Substitutions in a helical minibinder against a PEBP family protein

The surface this binder covers on its target, a PEBP family protein, is largely nonpolar. It combines an aromatic-rich helix with a stretch of leucines and prolines near the N-terminus, and has polar loop residues at its edge. The binder is a 63-residue design that lays two helices across it.

Target sequence: MTLERPIAPDPYELLPTVPSFTLTSDDVQNGEPMDARHAHGSTGGENVSPQLTWSDFPAETKSFTVTCYDPDAPTGSGFWHWVLVNVPVGVTQLPSGAGGAAGTDLGGAFSVRNDYGEQGYGGAAPPPGDRPHRYVFAVHALDVDHLDLTPDASPAYVGFNLTFHTLARAVIRPTYQIKE

Starting binder: GDDDSEDDELNRYKLMYFLEMAYEAGEYLEEKLSNSGLSDEEKARRMKAFLEAAPEMYRKIMQ

The predicted pose of the binder on its target:
Amino acid sequence: MTLERPIAPDPYELLPTVPSFTLTSDDVQNGEPMDARHAHGSTGGENVSPQLTWSDFPAETKSFTVTCYDPDAPTGSGFWHWVLVNVPVGVTQLPSGAGGAAGTDLGGAFSVRNDYGEQGYGGAAPPPGDRPHRYVFAVHALDVDHLDLTPDASPAYVGFNLTFHTLARAVIRPTYQIKE
Amino acid sequence: GDDDSEDDELNRYKLMYFLEMAYEAGEYLEEKLSNSGLSDEEKARRMKAFLEAAPEMYRKIMQ
């Protein structure tokens, strides 16, 4: 037990309550460890974002933002692994690897820099011996067809903007742990 | 009582989350505006809009 600390609140318990919708994955399941292929290359993983599918979002939805946030990171403010903005409302699924360096052409969607400082999905890299970390994947249904952002936007700045535009949110929470 | 203690703890987490997010977002915006080609008037307008939105975000989080 090298990193003892209180368990951080779920981020979506801290933000204003919004309706939920359905989010499923071929690759990850709530409360279950995700495959090492979704871990960061520094851990021996393949840095592959999981497949995501969503439905039953509000009819008023004009776009989505997709995020992955680790509230358990021992940095005190969590760790943003992925922030994909401006996903068109006609897109309701992402294949495995959609957050990769080659990217996926999704009609103007792009990832901003994650907390590794890289554009795209950065895989899980929890400290060896730490308790399992939650990797909170979320699809945010927005009332605007785009956020006026560039790829150098910080995840916090995106999060600030999401607070004013989110109609509903769908969440799936796999875990990942590296034993000592 | 006990309910007040639990609400106080949750409110502390909400406040910490707001402050961290607003601080980081504000730092990003200031850096971006400093590196822009925008006039001083336009930079001030954009920063003012952000600073006016931050209390609204606070109220959304704390309700």

The structures and binding outcomes described here all come from computation, not from measurement. Each mutant is built from and compared with the reference, meaning the best design so far. Substitutions are always in the binder.

1. Lys14Arg changes a helix 1 lysine that rests against target Leu14. Predicted affinity is about the same as that of the reference, the starting design, which stays. Arginine keeps the contact and adds a hydrogen bond to the Leu14 backbone. Elsewhere, binder Glu20 leaves target Ser77 and binder Tyr28 loses its hydrogen bond to target Asp152, which may cancel any gain.

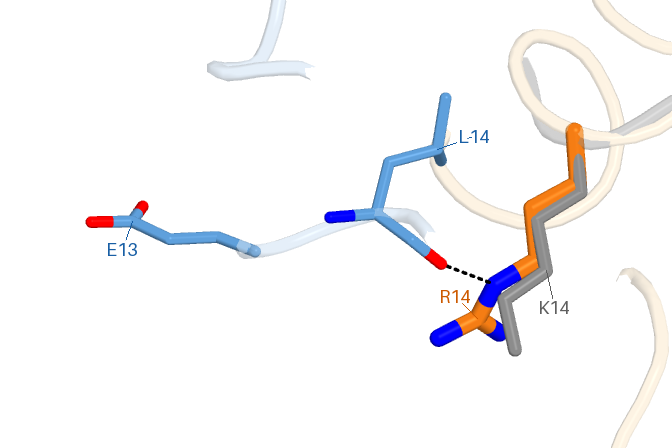
Lys14Arg beside target Glu13 and Leu14, with the old side chain in gray, the new one in orange and target residues in blue. Dashes in these pictures mark polar contacts in a single prediction; a bond that most other predictions lack is treated as absent in the text.

2. This mutant carries Ala54Gln, in helix 2, where the alanine touches target Phe160. It is predicted to bind less well than the reference and is dropped. The model cannot place it reliably, but a plausible explanation is that a longer, polar side chain does not fit so close to the ring.

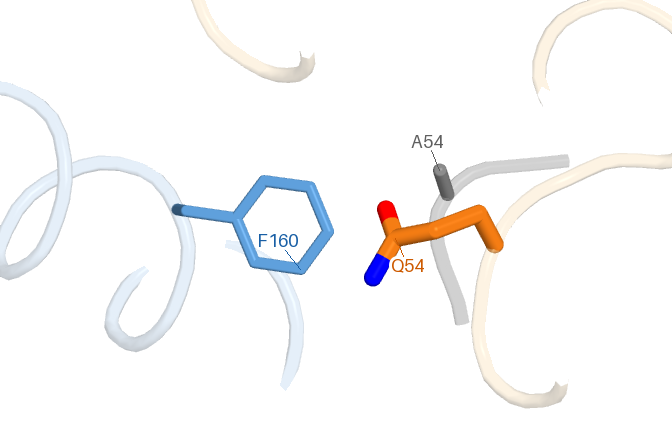
Ala54Gln overlaid on the reference pose, with target Phe160.

3. The substitution is Phe50Met, replacing a helix 2 ring that also meets target Phe160. The computed result is a decline in binding, so Phe50 stays. No dependable binding mode emerges. Methionine is still hydrophobic, which suggests that the shape or rigidity of the ring matters too.

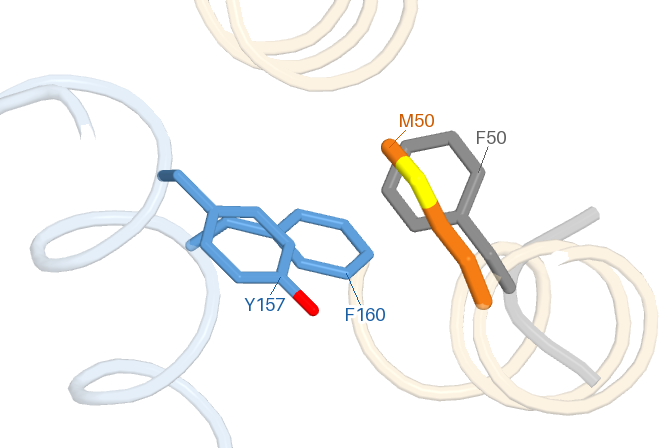
Phe50Met with target Tyr157 and Phe160.

4. Met57Leu alters the helix 2 residue lying against target Phe160, Thr163 and Phe164. Predicted affinity increases greatly, and this becomes the reference. Leucine has the same partners, while binder Met21 loses target Ala156 and binder Tyr28 loses its hydrogen bond to target Asp152. The contacts alone don't explain the gain; compact, less flexible leucine may simply fit this spot more snugly.

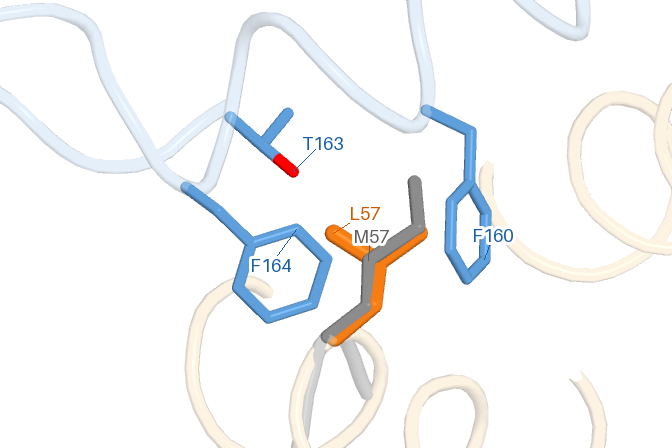
Met57Leu with target Phe160, Thr163 and Phe164.

5. Next is Leu29Lys, at a helix 1 leucine that touches target Tyr157 in the current reference. In the model it falls far short of the reference and is discarded. Its position on the target is uncertain. Losing a nonpolar partner for the tyrosine ring, and perhaps partly burying a charge, could account for that.

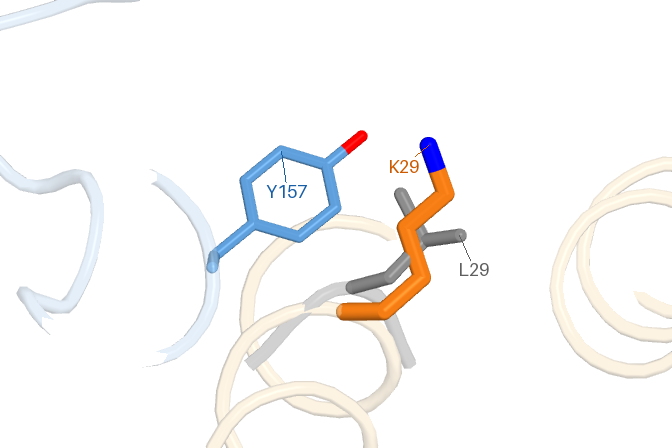
Leu29Lys with target Tyr157.

6. Tyr17Trp replaces the helix 1 ring nestled among target Pro11, Leu14 and Leu15. The predicted outcome is a steep decline, so the tyrosine is kept. There is no trustworthy complex to inspect, though the larger indole may be too bulky for the space.

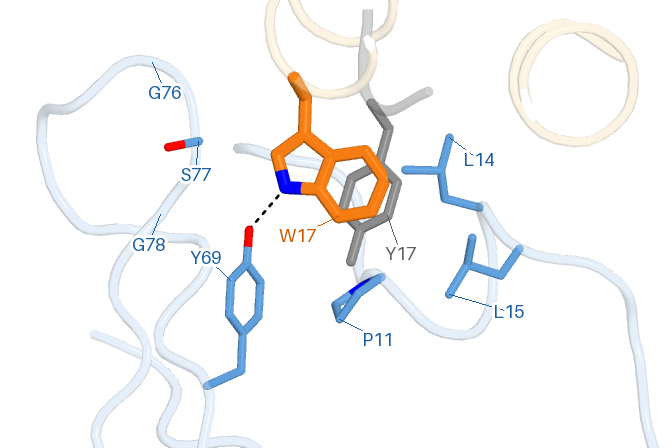
Tyr17Trp with nearby target residues, including Pro11, Leu14, Leu15 and Ser77.

7. Ala53Lys lengthens a helix 2 residue whose only target partner in the reference is Phe160. Computed affinity increases, and the mutant becomes the reference, carrying Leu57 along. Lysine touches target Phe164 as well as Phe160. Its methylene chain can probably lie along the rings while the charged tip stays in water.

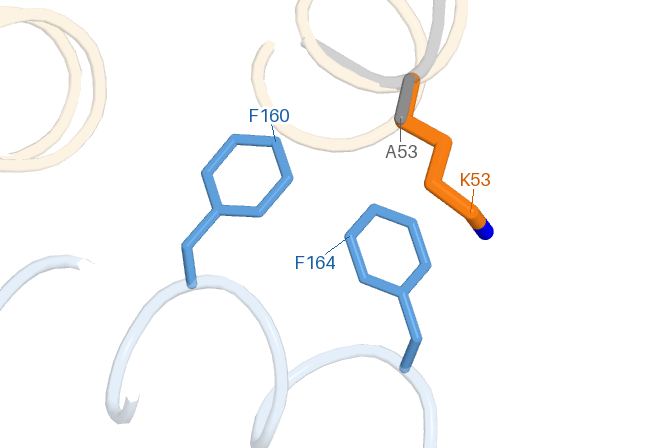
Ala53Lys with target Phe160 and Phe164.

8. This mutant combines Tyr17Leu and Leu57Phe. Tyr17 contacts target Pro11, Leu14 and Leu15, and Leu57 contacts target Phe160, Thr163 and Phe164. It is predicted to bind far more weakly than the reference, and neither substitution is kept. The model finds no convincing arrangement. One site loses bulk and the other gains it, and this mutant alone cannot say which matters.

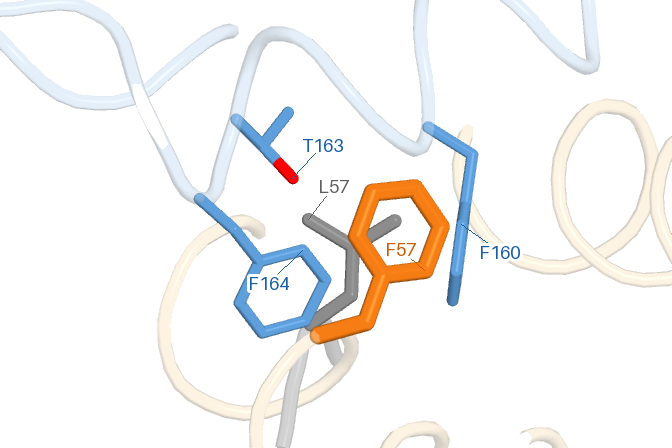
Leu57Phe with target Phe160, Thr163 and Phe164.

9. Leu57Phe is now made alone, at the same contact with target Phe160, Thr163 and Phe164. Modelled binding declines sharply, so leucine stays. Phenylalanine keeps those partners, but helix 1 contacts change: Tyr17 loses target Pro11, Tyr28 loses target Ser154, and Met21 trades target Phe160 for Ala156. The bigger ring seems to disturb how the binder sits, and could by itself explain the previous result.

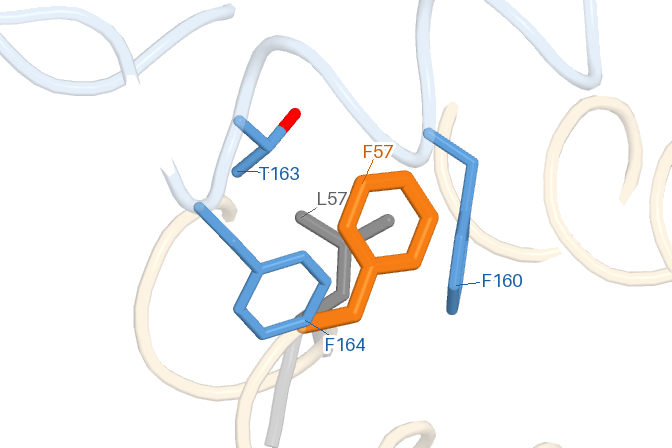
Leu57Phe as a single substitution, with target Phe160, Thr163 and Phe164.

10. Lys14Glu and Tyr28Ala come together. Lys14 touches target Leu14, while Tyr28, further along helix 1, covers target Asp152, Ala153, Ser154 and Tyr157. Predicted affinity decreases greatly, and the reference stands. The complex is not reliably modelled. Removing the broad tyrosine contact could be costly, as could placing a negative charge near target Glu13, but the effects can't be separated.

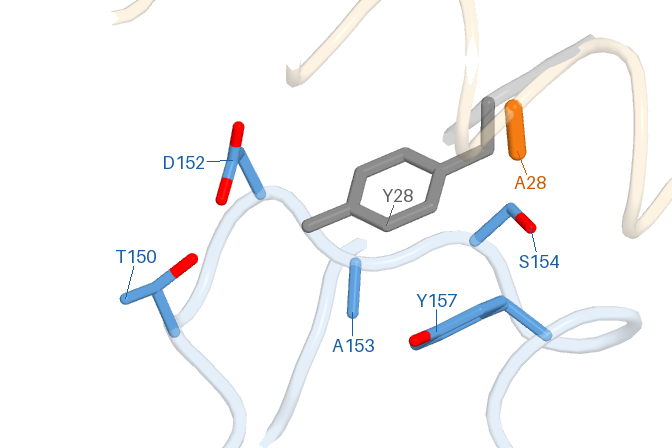
Tyr28Ala overlaid on the reference pose, with target Thr150, Asp152, Ala153, Ser154 and Tyr157.

11. Here the binder carries Ile61Val, near the end of helix 2, where isoleucine reaches target Leu15 and Pro16. It is expected to bind far less well than the reference and is set aside. Valine only grazes target Leu14, Leu15 and Pro16. Being one carbon shorter, it probably leaves a gap in this nonpolar contact.

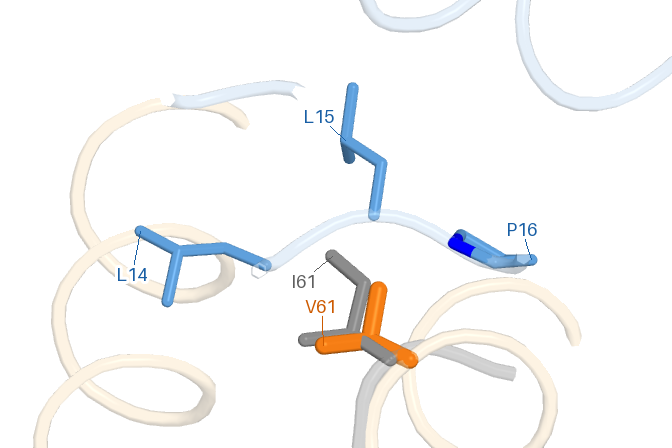
Ile61Val with target Leu14, Leu15 and Pro16.

12. The substitution is Phe50Arg, at a ring that now lies against both target Tyr157 and Phe160. The prediction is a large decline, so Phe50 again stays. No credible pose is found. As with methionine, a flexible chain appears to be a poor replacement for the ring, and arginine also brings charge into a hydrophobic site.

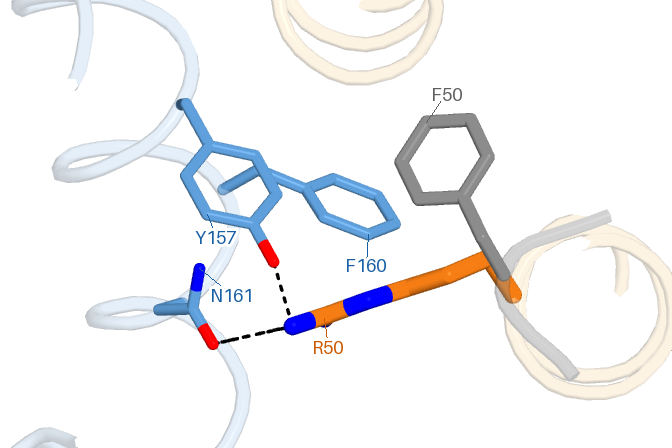
Phe50Arg with target Tyr157, Phe160 and Asn161.

13. Lys53Arg exchanges the lysine lying along target Phe160 and Phe164. Predicted affinity is essentially maintained, and the reference keeps lysine. Arginine touches the same rings, consistent with this position suiting a long chain with a positive tip, whichever group supplies the charge.

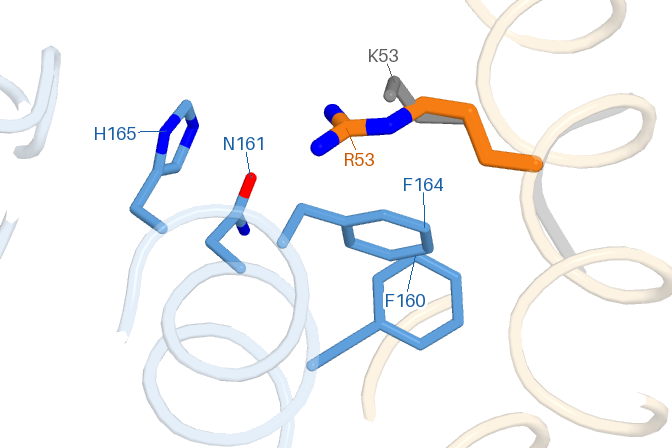
Lys53Arg with target Phe160, Asn161, Phe164 and His165.

14. This mutant pairs Tyr13Arg with Phe50Asn. Tyr13, in helix 1, touches target Pro9 and Leu14, and Phe50 touches target Tyr157 and Phe160. It is computed to fall far below the reference and is dropped. Arg13 keeps only Pro9, Asn50 hardly reaches Phe160, and binder Ala54 loses Phe160. New hydrogen bonds, from binder Glu24 to target Ser154 and from binder Tyr28 to the target Thr150 backbone, do not compensate. The earlier results at position 50 make the missing ring a likely contributor, though Arg13 may also play a part.

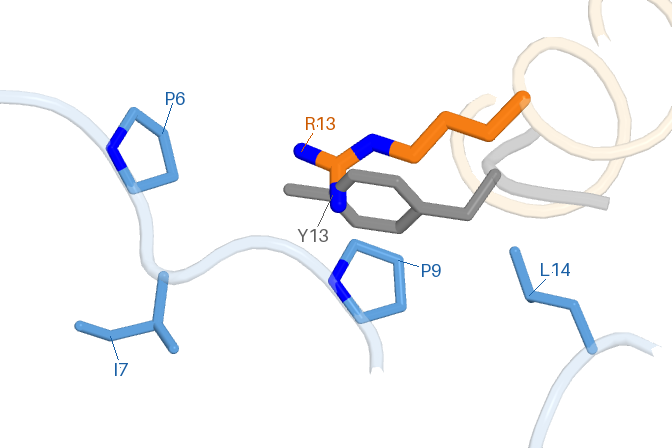
Tyr13Arg with target Pro6, Ile7, Pro9 and Leu14.

15. Two substitutions are made in helix 2: Ala54Pro, where alanine meets target Phe160, and Ile61Leu, where isoleucine meets target Leu15 and Pro16. Predicted binding declines steeply, and both are discarded. The model gives no reliable placement. Proline tends to break a helix, making it a natural suspect, but leucine's different branching is not tested alone.

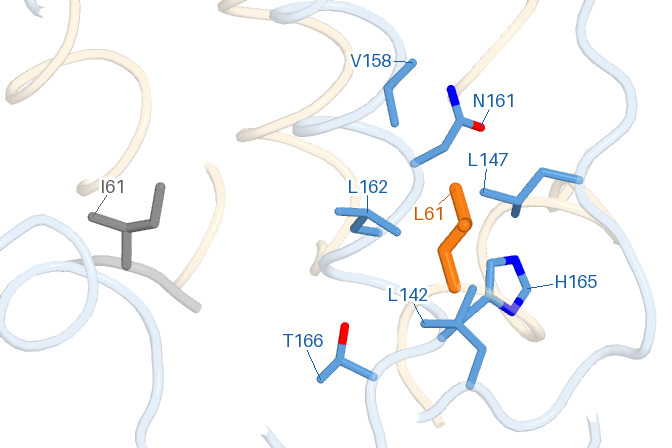
Ile61Leu overlaid on the reference pose, with target residues including Val158, Asn161, Leu162 and His165.

16. Tyr13Asn and Glu20Arg both fall in helix 1, where Tyr13 touches target Pro9 and Leu14 and Glu20 touches target Ser77. Predicted affinity increases, and this becomes the reference, with Lys53 and Leu57 retained. The new residues have the same partners as the old, so the contacts don't explain the gain. Reversing the charge at position 20 may suit the local surface, but neither substitution can be credited individually.

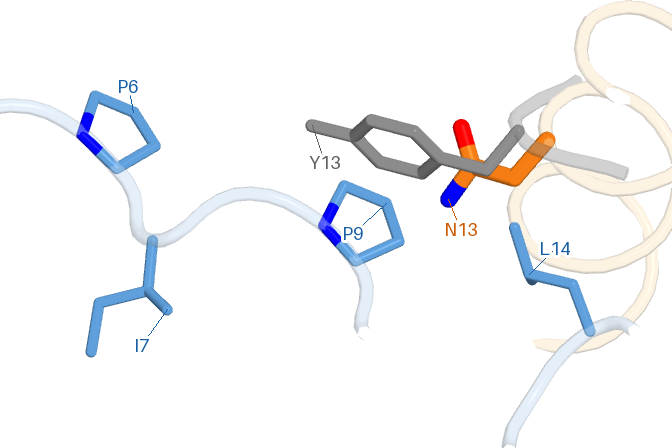
Tyr13Asn with target Pro6, Ile7, Pro9 and Leu14.

17. This binder carries Tyr28Trp and Leu57Phe. Tyr28 covers target Asp152, Ala153, Ser154 and Tyr157, and Leu57 sits against target Phe160, Thr163 and Phe164. In the model it binds far worse than the reference, which stays. Both new rings keep those partners, and Trp28 adds a hydrogen bond to the Asp152 backbone. However, binder Tyr17 loses target Pro11, and binder Met21 and Ala54 lose target Phe160. This resembles Leu57Phe alone, so the tryptophan is not necessarily at fault.

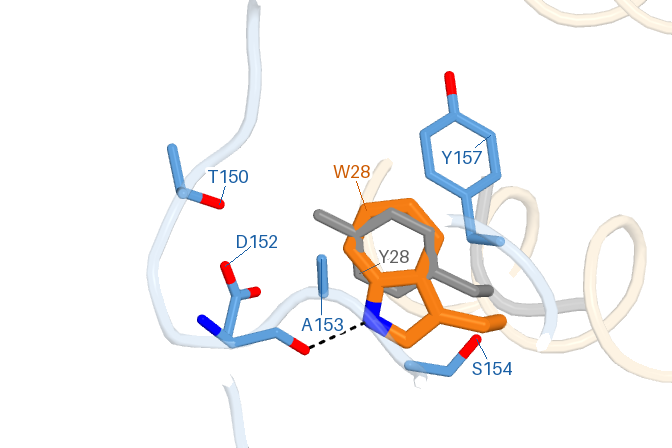
Tyr28Trp with target Thr150, Asp152, Ala153, Ser154 and Tyr157.

18. The substitutions are Lys14Ile, at the contact with target Leu14, and Lys53Gln, at the contact with target Phe160 and Phe164. The computed outcome is a large decline, and both lysines stay. The binding mode is unresolved. The mutant removes two positive charges and puts a beta-branched residue into helix 1, and either substitution could be responsible.

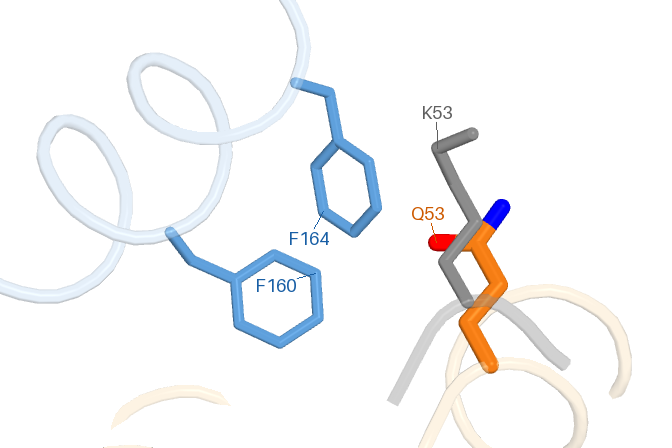
Lys53Gln overlaid on the reference pose, with target Phe160 and Phe164.

The best design overall is mutant 16, which differs from the start by Tyr13Asn, Glu20Arg, Ala53Lys and Met57Leu. It is predicted to bind far better than the starting design, and its interface is modelled with confidence.

Final binder: GDDDSEDDELNRNKLMYFLRMAYEAGEYLEEKLSNSGLSDEEKARRMKAFLEKAPELYRKIMQ

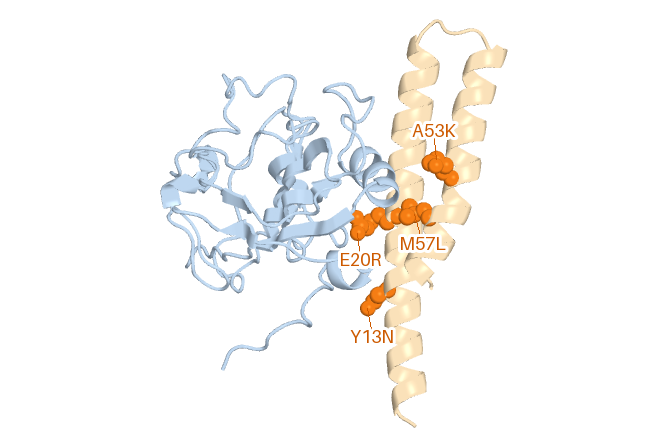
The whole final complex, with the target in pale blue, the binder in pale orange and the side chains that differ from the start as orange spheres.

The predictions favor a closely fitted nonpolar surface around target Tyr157, Phe160 and Phe164. On the binder, that means leucine at 57 in preference to methionine or phenylalanine, phenylalanine at 50, leucine at 29 and a small alanine at 54. Lysine or arginine at 53 extends the cover to Phe164. Binder Met21 and Ala25 also contact this target helix, but are untested.

Over the target's N-terminal patch, the models favor tyrosine at binder position 17 and the full reach of isoleucine at 61, with lysine or arginine at 14. Asn13 and Arg20 are supported only as a pair. At the polar edge, the final design keeps Tyr28 over the target loop from Asp152 to Ser154. It also keeps the untested Lys32, which forms a hydrogen bond to target Thr150 and a salt bridge with Asp152.

The predictions argue against larger rings at binder positions 17 and 57, a shorter side chain at 61, loss of the ring at 50, and polar or charged replacements at 29 and 54. No mutant that adds a hydrogen bond improves predicted binding, so nonpolar fit looks like the better first priority on this target.